# Fitting a nanobody to 2-aminomuconate deaminase

How does a binder grip a surface that water already suits? This site on 2-aminomuconate deaminase spreads across helices and loops rich in carboxylates, histidines and other polar groups. Covering such groups costs them their hydrogen bonds to water, which the binder has to repay.

Every structure and binding effect described here is computed, not measured.

Target sequence: MAINTDKAAKPVGKYVHAKEAGDLVFLSGVGPRHPETDEIPAGIEDQTHAVFSNVKAILEAANLSMSNVVDIMVFLTNMKDDFSRFNQIYAEYLDGFEVTRTTIEVGSLPTPISVEFKVVAQK

Starting nanobody: EVQLVESGGGVVQPGGSLRLSCAASGFTIIPPFMYWYRQAAGIERELIASISDDGKAIYVDSVKGRFTISRDNSENTMYLQMNSLRAEDTGLYYCTALLFSSVRGGLWPSGRYWGQGTLVTVSS

Folding the sequences together gives this model.
């Protein structure tokens, strides 16, 4: 079952916000664009909060919450400068949940952003 | 108008205690996250503790076990209990809040606000 919502940033290509595959729900890469204005916040702190806002909106459209998240792959464009502040904010949202994580630095992402998540959740 | 006002700073000897308060006003949605930062002379501000609106607290290693952050949402006030103070804890202590607003039923960051700071001096 494909899941789309107007409560999260619009896709910039041919993909859905999320897709169910058995008990698992796979989100497309989630960046920090605002769902109404397409604005990208300045700085890693506000961008990380915005990514979580988009993730929550997509999960809610699937009748899920952060408690259903099982794995997050994190893409940063500037690991050296941004990881510490990113990681502090990440803990604010995920403390108390058992979630696997991979964090990598990438050369670029499709929009001029500092952070993007790939999220897998379970019903 | 959003305002954050810190109080409770002062001069204390090593090993002593202080309790800081941050009174917040001017927001319509309780801030989901509030923070204490500190700044020693000539150094950039550092985060020392955060607290969510449901009371979950996170600390940096240098203060863990000595400092306790708390908040009272009904009084719109955040606190920092500082025990076992050391000379390196000297600095200007700021509270901050990250505000959120509703966008299509979801909460989105809408601004970050800072107090003016309260001075803590730990002298031998």
């Amino acid at each position: 079952m494909a899941i789309n919502t107007d409560k999260a940033a619009k896709p910039v290509g041919k993909y859905v916000h999320a897709k169910e595959a058995g008990d698992l729900v796979f989100l497309s890469g989630v960046g920090p664009r605002h769902p109404e204005t397409d604005e990208i916040p300045a700085g890693i702190e506000d961008q990380t909060h915005a990514v979580f806002s988009n993730v929550k909106a997509i999960l809610e459209a699937a009748n899920l919450s952060m408690s259903n998240v099982v794995d997050i792959m994190v893409f940063l464009t500037n690991m050296k400068d941004d990881f510490s502040r990113f990681n502090q904010i990440y803990a604010e949202y995920l403390d108390g949940f058992e979630v696997t994580r991979t964090t990598i630095e990438v050369g670029s992402l499709p929009t001029p952003i500092s952070v993007e998540f790939k999220v897998v959740a379970q019903k | 108008e959003v305002q954050l006002v810190e109080s409770g700073g002062g001069v204390v000897q090593p090993g002593g205690s202080l309790r800081l308060s941050c009174a917040a006003s001017g927001f319509t949605i309780i801030p989901p996250f509030m923070y204490w930062y500190r700044q020693a002379a000539g150094i950039e501000r550092e985060l020392i503790a955060s607290i969510s609106d449901d009371g979950k607290a996170i600390y940096v290693d240098s203060v863990k076990g000595r400092f306790t952050i708390s908040r009272d949402n009904s009084e719109n006030t955040m606190y920092l209990q500082m025990n076992s103070l050391r000379a390196e804890d000297t600095g200007l202590y700021y509270c901050t809040a990250l505000l959120f607003s509703s966008v299509r039923g979801g909460l989105w960051p809408s601004g970050r606000y800072w107090g003016q700071g309260t001075l803590v001096t730990v002298s031998s």

Residues are numbered sequentially along each chain, not by an antibody scheme. All mutations are in the binder, and each round is built on and compared with the reference, the best design so far.

## Round 1: Leu98His/Val103Asn

In CDR3, Leu98 rests against target His49, and Val103 against target His34 and Glu36. Does the Leu98His/Val103Asn variant bind more tightly than the reference?

Prediction: No, binding is weaker, and both mutations are dropped. The variant has no reliable placement on the target. Making two nonpolar contacts polar may spoil their packing, but this round cannot separate the two effects.

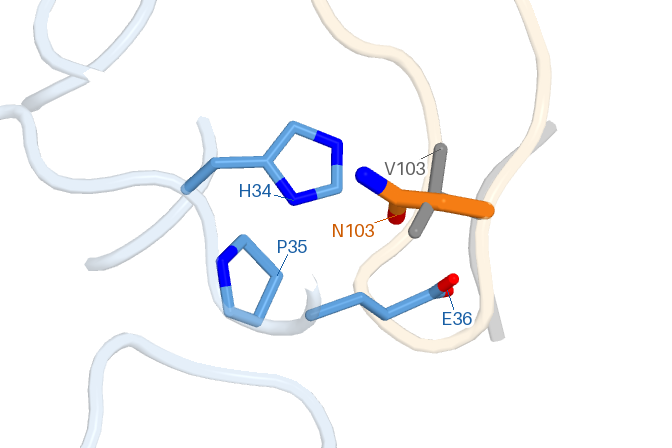
Val103Asn beside target His34, Pro35 and Glu36, with the old side chain gray, the new one orange and target residues blue. In every panel, a dashed line is a polar contact in that particular model; a bond that most other predictions lack is treated as absent in the text.

## Round 2: Ser50Arg/Ile58Asn

In CDR2, Ser50 touches target Glu92, while Ile58 lies against target Ala91 and Glu92. Is Ser50Arg/Ile58Asn bad news for binding?

Prediction: Yes, binding suffers greatly, and the reference stays. No dependable bound structure emerges. Arginine might seem a natural partner for glutamate, but it may be too large here, and asparagine gives up nonpolar surface. Either could be responsible.

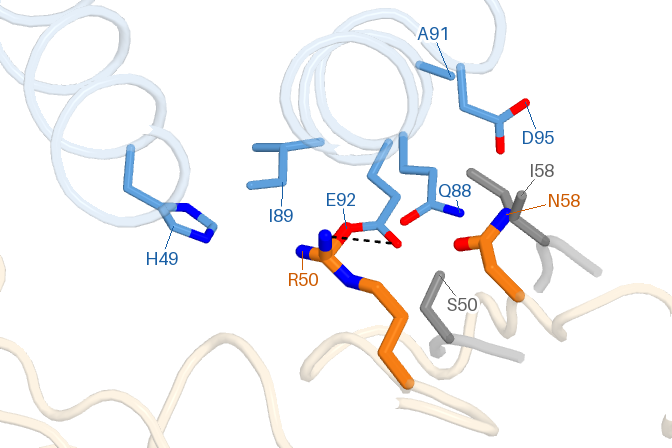
Ser50Arg/Ile58Asn with target His49, Gln88, Ile89, Ala91, Glu92 and Asp95.

## Round 3: Arg104Gly

Arg104 in CDR3 forms a salt bridge with target Glu36, hydrogen-bonds to the backbone of target Asp6, and lies against both and Lys7. After Arg104Gly, does the binder hold the target more or less avidly?

Prediction: Less avidly, it seems, so arginine stays. Glycine makes only a backbone hydrogen bond with target Lys7, probably too little to replace the charge pairing and packing.

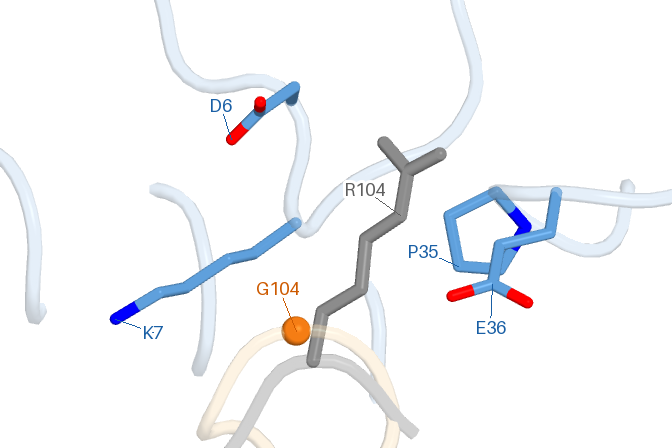
Arg104Gly with target Asp6, Lys7, Pro35 and Glu36.

## Round 4: Tyr35Phe

Tyr35 in CDR1 presses against target Glu92 and hydrogen-bonds to it. Does the Tyr35Phe variant bind more tightly than the reference?

Prediction: No, binding is far weaker, and tyrosine is kept. The variant cannot be placed with confidence. Since phenylalanine lacks only the hydroxyl, that group's bond to the target carboxylate is likely an anchor.

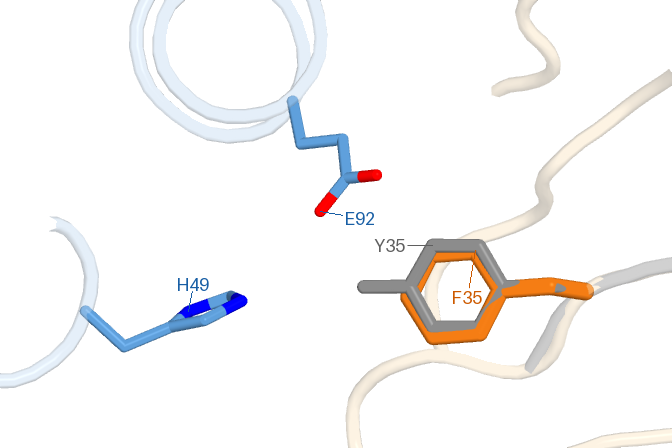
Tyr35Phe laid onto the earlier design's pose, with target His49 and Glu92.

## Round 5: Trp108Tyr

Trp108 in CDR3 contacts the target loop at Arg33, His34 and Pro35, and the target helix at Ala50, Ser53 and Asn54. Is Trp108Tyr bad news for binding?

Prediction: No, good news: binding rises, and this variant becomes the reference. Tyrosine keeps the loop and Ala50 contacts and adds hydrogen bonds to the backbone of target Pro32 and His34. These plausibly outweigh the lost packing on Ser53 and Asn54.

Elsewhere, binder Tyr35 now meets target Ile89, and binder Tyr37 hydrogen-bonds to target Glu45. Binder Arg112 loses its salt bridge to that glutamate, and binder Arg104 leaves target Lys7.

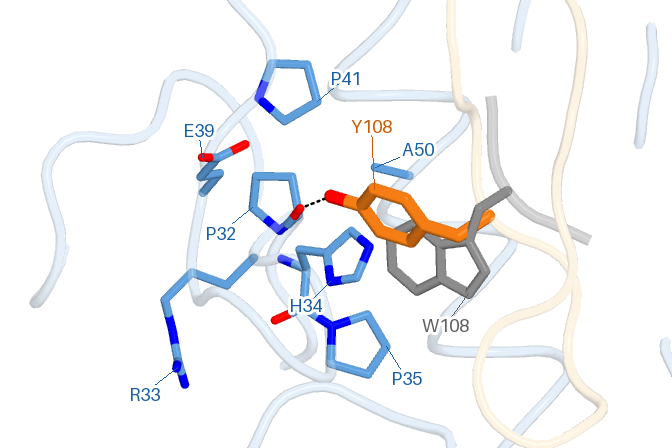
Trp108Tyr with target Pro32, Arg33, His34, Pro35, Glu39, Pro41 and Ala50.

## Round 6: Gly106Trp

Gly106 in CDR3 only grazes target Lys7. After Gly106Trp, does the binder hold the target more or less avidly?

Prediction: Less avidly, it seems, and glycine stays. Tryptophan spreads over target Lys7, Lys56, Ala57 and Glu60 and hydrogen-bonds to the backbone of target Ser53. These added contacts do not explain the loss; perhaps the loop needs glycine's conformational freedom.

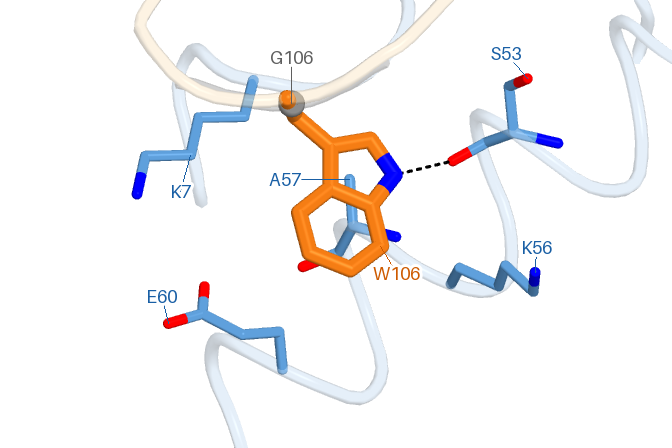
Gly106Trp with target Lys7, Ser53, Lys56, Ala57 and Glu60.

## Round 7: Ile58Leu

In the current reference, Ile58 of CDR2 sits against target Gln88, Ala91, Glu92 and Asp95. Does the Ile58Leu variant bind more tightly?

Prediction: No, binding is essentially unchanged, and the reference stands. Leucine touches only target Ala91 and Glu92, suggesting that the other contacts add little.

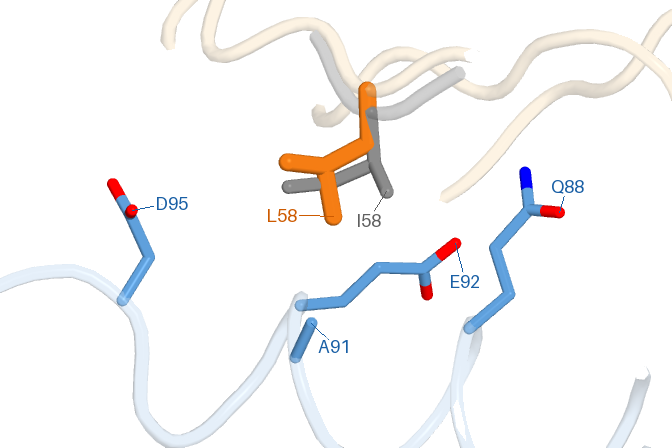
Ile58Leu with target Gln88, Ala91, Glu92 and Asp95.

## Round 8: Gly111Lys

Gly111 in CDR3 makes no lasting contact with the target. Is Gly111Lys bad news for binding?

Prediction: No, binding improves, and Lys111 joins the reference. Lysine finds no steady partner either, and binder Phe33 loses touch with target Tyr93, so the contacts do not account for the gain. Longer-range attraction to this acidic site is one possibility, and a change in loop shape is another.

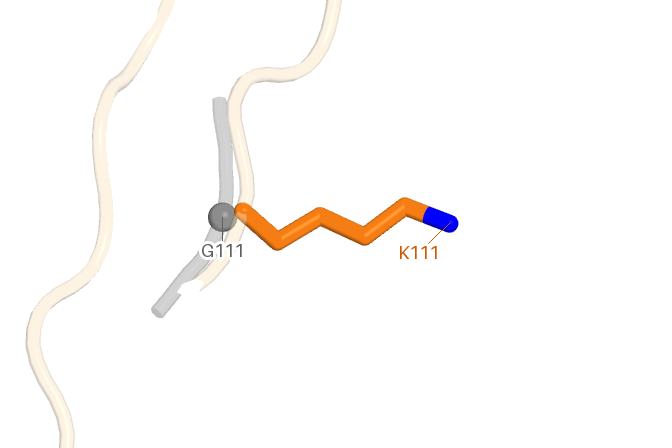
Gly111Lys, with no target residue near enough to be drawn.

## Round 9: Ile58Leu

With Lys111 in place, binder Ile58 makes a backbone hydrogen bond to target Gln88 and leans on target Ala91 and Glu92. After Ile58Leu in this setting, does the binder hold on more or less avidly?

Prediction: Apparently neither; binding looks unchanged, and isoleucine remains. Leucine again keeps only the Ala91 and Glu92 contacts. Either isomer seems able to cover this patch of helix.

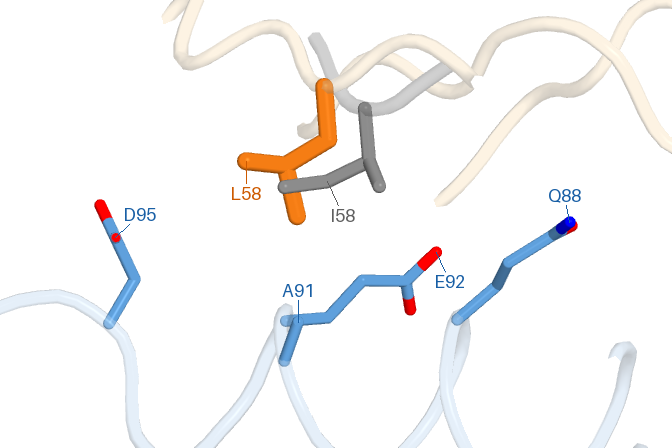
Ile58Leu beside target Gln88, Ala91, Glu92 and Asp95.

## Round 10: Arg112Gln

Arg112 in CDR3 forms a salt bridge with target Asp46. Does the Arg112Gln variant bind more tightly than the reference?

Prediction: No, binding is weaker, so arginine is retained. Glutamine, shorter and uncharged, scarcely reaches target Asp46. Polarity alone appears to be no substitute for the ion pair.

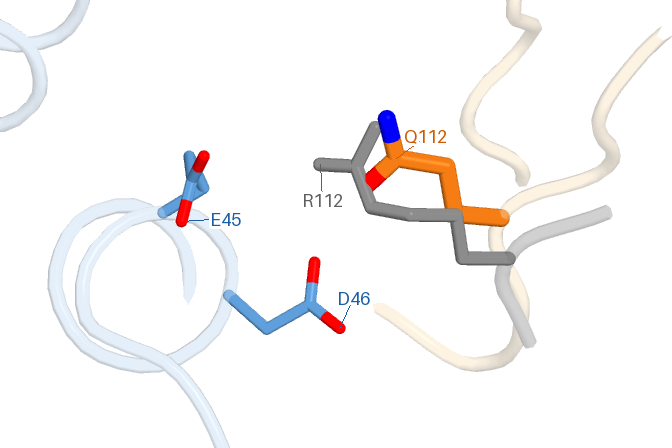
Arg112Gln with target Glu45 and Asp46.

## Round 11: Tyr108Leu

Tyr108 in CDR3 hydrogen-bonds to the backbone of target Pro32 and His34 and nestles against target Arg33, His34, Pro35 and Ala50. Is Tyr108Leu bad news for binding?

Prediction: Yes, binding suffers badly, and tyrosine stays. No trustworthy complex emerges. Leucine lacks both the flat ring and the hydrogen-bond donor that tyrosine and tryptophan offer, so hydrophobicity alone is probably insufficient here.

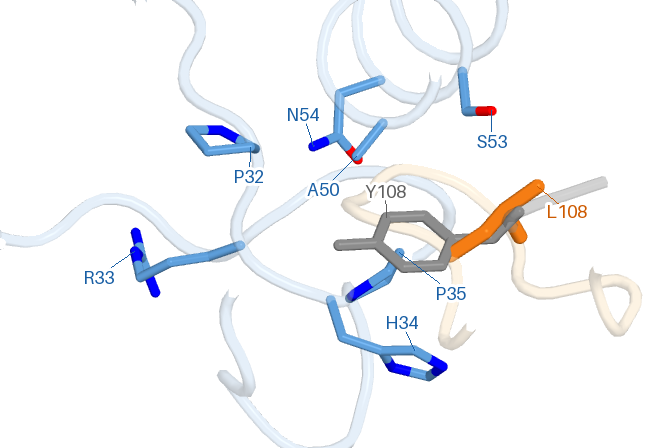
Tyr108Leu laid onto the earlier design's pose, with target Pro32, Arg33, His34, Pro35, Ala50, Ser53 and Asn54.

## Round 12: Leu98His

Leu98 in CDR3 still lies against target His49. After Leu98His on its own, does the binder hold the target more or less avidly?

Prediction: Far less avidly, it seems, and the mutation is discarded. Histidine hydrogen-bonds to target Asp46, while binder Arg112 switches its salt bridge from that aspartate to target Glu45. Binder Tyr35 and Arg104 lose packing on target Ile89 and Glu36 respectively, although binder Phe33 regains target Tyr93. A polar ring here may compete for its neighbor's partner and unsettle the wider interface.

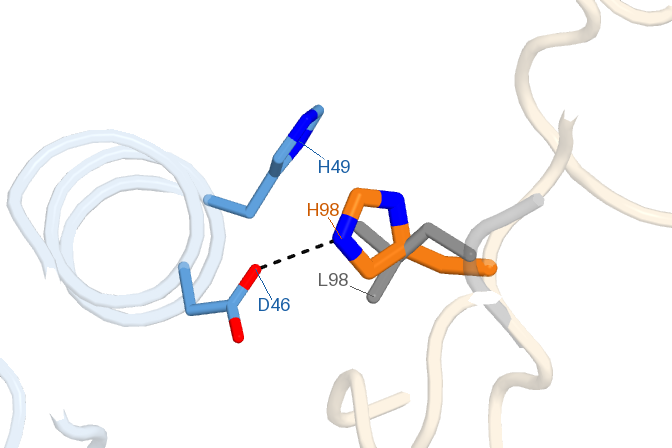
Leu98His with target Asp46 and His49.

## Round 13: Tyr35Lys

Tyr35 in CDR1 now hydrogen-bonds to target His49 and Glu92 and rests on target Ile89 and Glu92. Does the Tyr35Lys variant bind more tightly than the reference?

Prediction: No, binding is weaker, and the reference holds. Lysine forms a salt bridge with target Glu92 but loses tyrosine's other contacts, while binder Phe33 recovers target Tyr93. Taken with Tyr35Phe, this suggests that ring and hydroxyl work together.

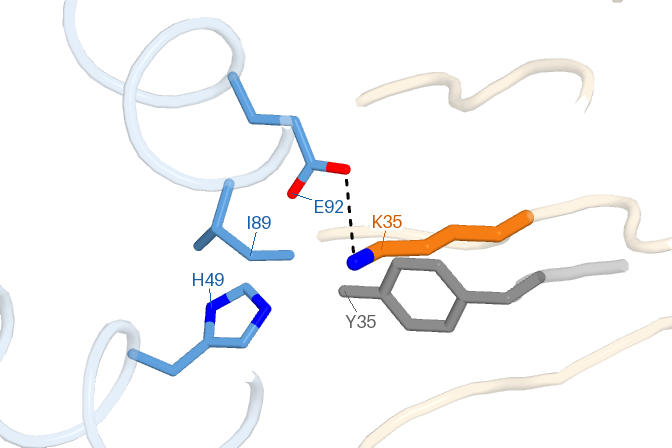
Tyr35Lys with target His49, Ile89 and Glu92.

## Round 14: Pro109Met

Pro109 in CDR3 is tucked against target His49 and Ala50. Is Pro109Met bad news for binding?

Prediction: Yes, binding falls sharply, so proline is kept. The variant's position on the target is uncertain. Proline's rigid ring may orient neighboring binder Tyr108, whereas the longer, flexible methionine may loosen the loop or crowd the target helix.

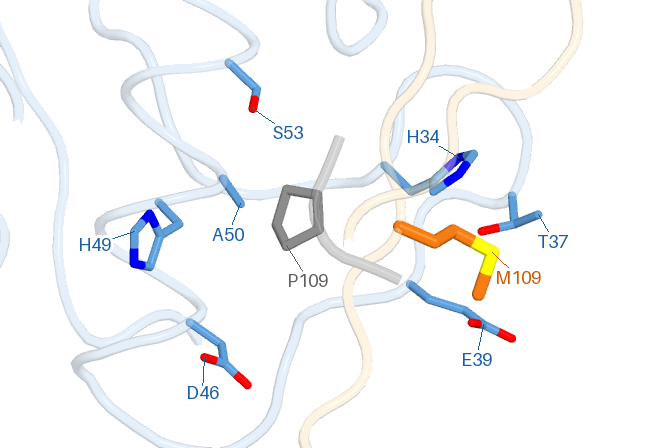
Pro109Met laid onto the earlier design's pose, with target residues including His34, Asp46, His49, Ala50 and Ser53.

## Round 15: Arg104Trp

Arg104 in CDR3 lies along target Asp6 and Glu36, hydrogen-bonding to the backbone of the first and forming a salt bridge with the second. After Arg104Trp, does the binder hold on more or less avidly?

Prediction: Less avidly, it seems, and arginine stays. Tryptophan covers target Asp6, Lys7 and Glu36 but makes neither polar interaction. Since glycine also falls short, charge and hydrogen bonding likely matter more than bulk.

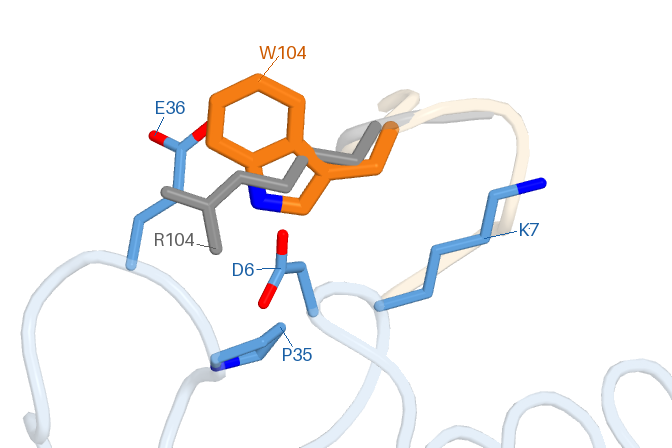
Arg104Trp with target Asp6, Lys7, Pro35 and Glu36.

## Round 16: Ser52Thr/Leu98Val

Ser52 in CDR2 has no consistent target contact, and Leu98 in CDR3 touches target His49. Does the Ser52Thr/Leu98Val variant bind more tightly than the reference?

Prediction: Yes, it binds more tightly, and both mutations are carried forward. Thr52 likewise has no steady partner, Val98 just brushes target Asp46, and binder Phe33 regains target Tyr93. The direct contacts explain little. Beta-branched residues may steady the binder's backbone, but neither mutation can be credited alone.

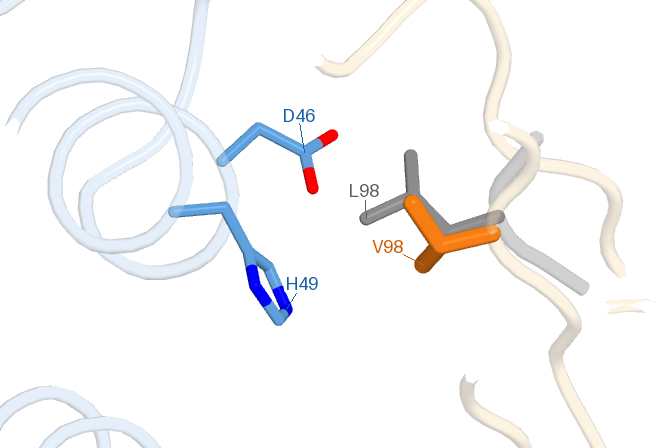
Leu98Val with target Asp46 and His49.

## The resulting design

The best design overall carries Ser52Thr/Leu98Val/Trp108Tyr/Gly111Lys. It is predicted to bind far better than the starting nanobody, and its interface is modelled with confidence.

Final nanobody: EVQLVESGGGVVQPGGSLRLSCAASGFTIIPPFMYWYRQAAGIERELIASITDDGKAIYVDSVKGRFTISRDNSENTMYLQMNSLRAEDTGLYYCTAVLFSSVRGGLYPSKRYWGQGTLVTVSS

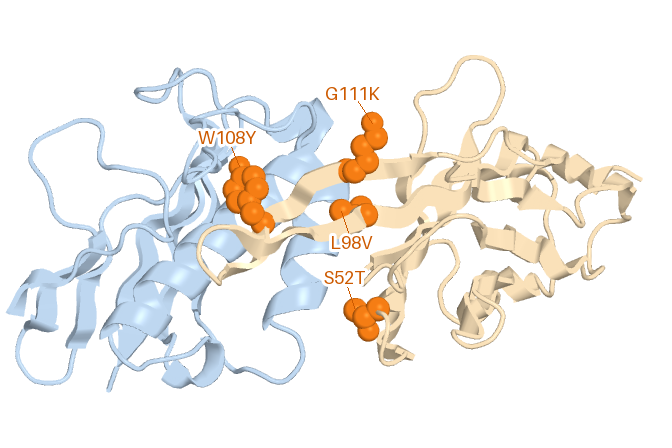
The whole final complex, with the target pale blue, the binder pale orange and side chains that differ from the start as orange spheres.

## What this target wants from a binder

The predictions favor two binder tyrosines that combine packing with hydrogen bonds. Tyr35 links target His49 and Glu92, and Tyr108 reaches the backbone of target Pro32 and His34, with compact Pro109 beside it. They also favor positive charge in CDR3: Arg104 for target Glu36, Arg112 for target Asp46, and Lys111 without a fixed partner.

Aliphatic side chains suit the supporting binder positions: isoleucine or leucine at 58, and valine at 98 when paired with Thr52.

The predictions argue against removing the ring or hydroxyl at binder position 35, putting leucine at 108, neutralizing either arginine, or placing histidine at 98. They also disfavor added bulk at 106 or 109 and the Ser50Arg/Ile58Asn pair. On this polar surface, well-matched chemistry appears to count for more than extra contact.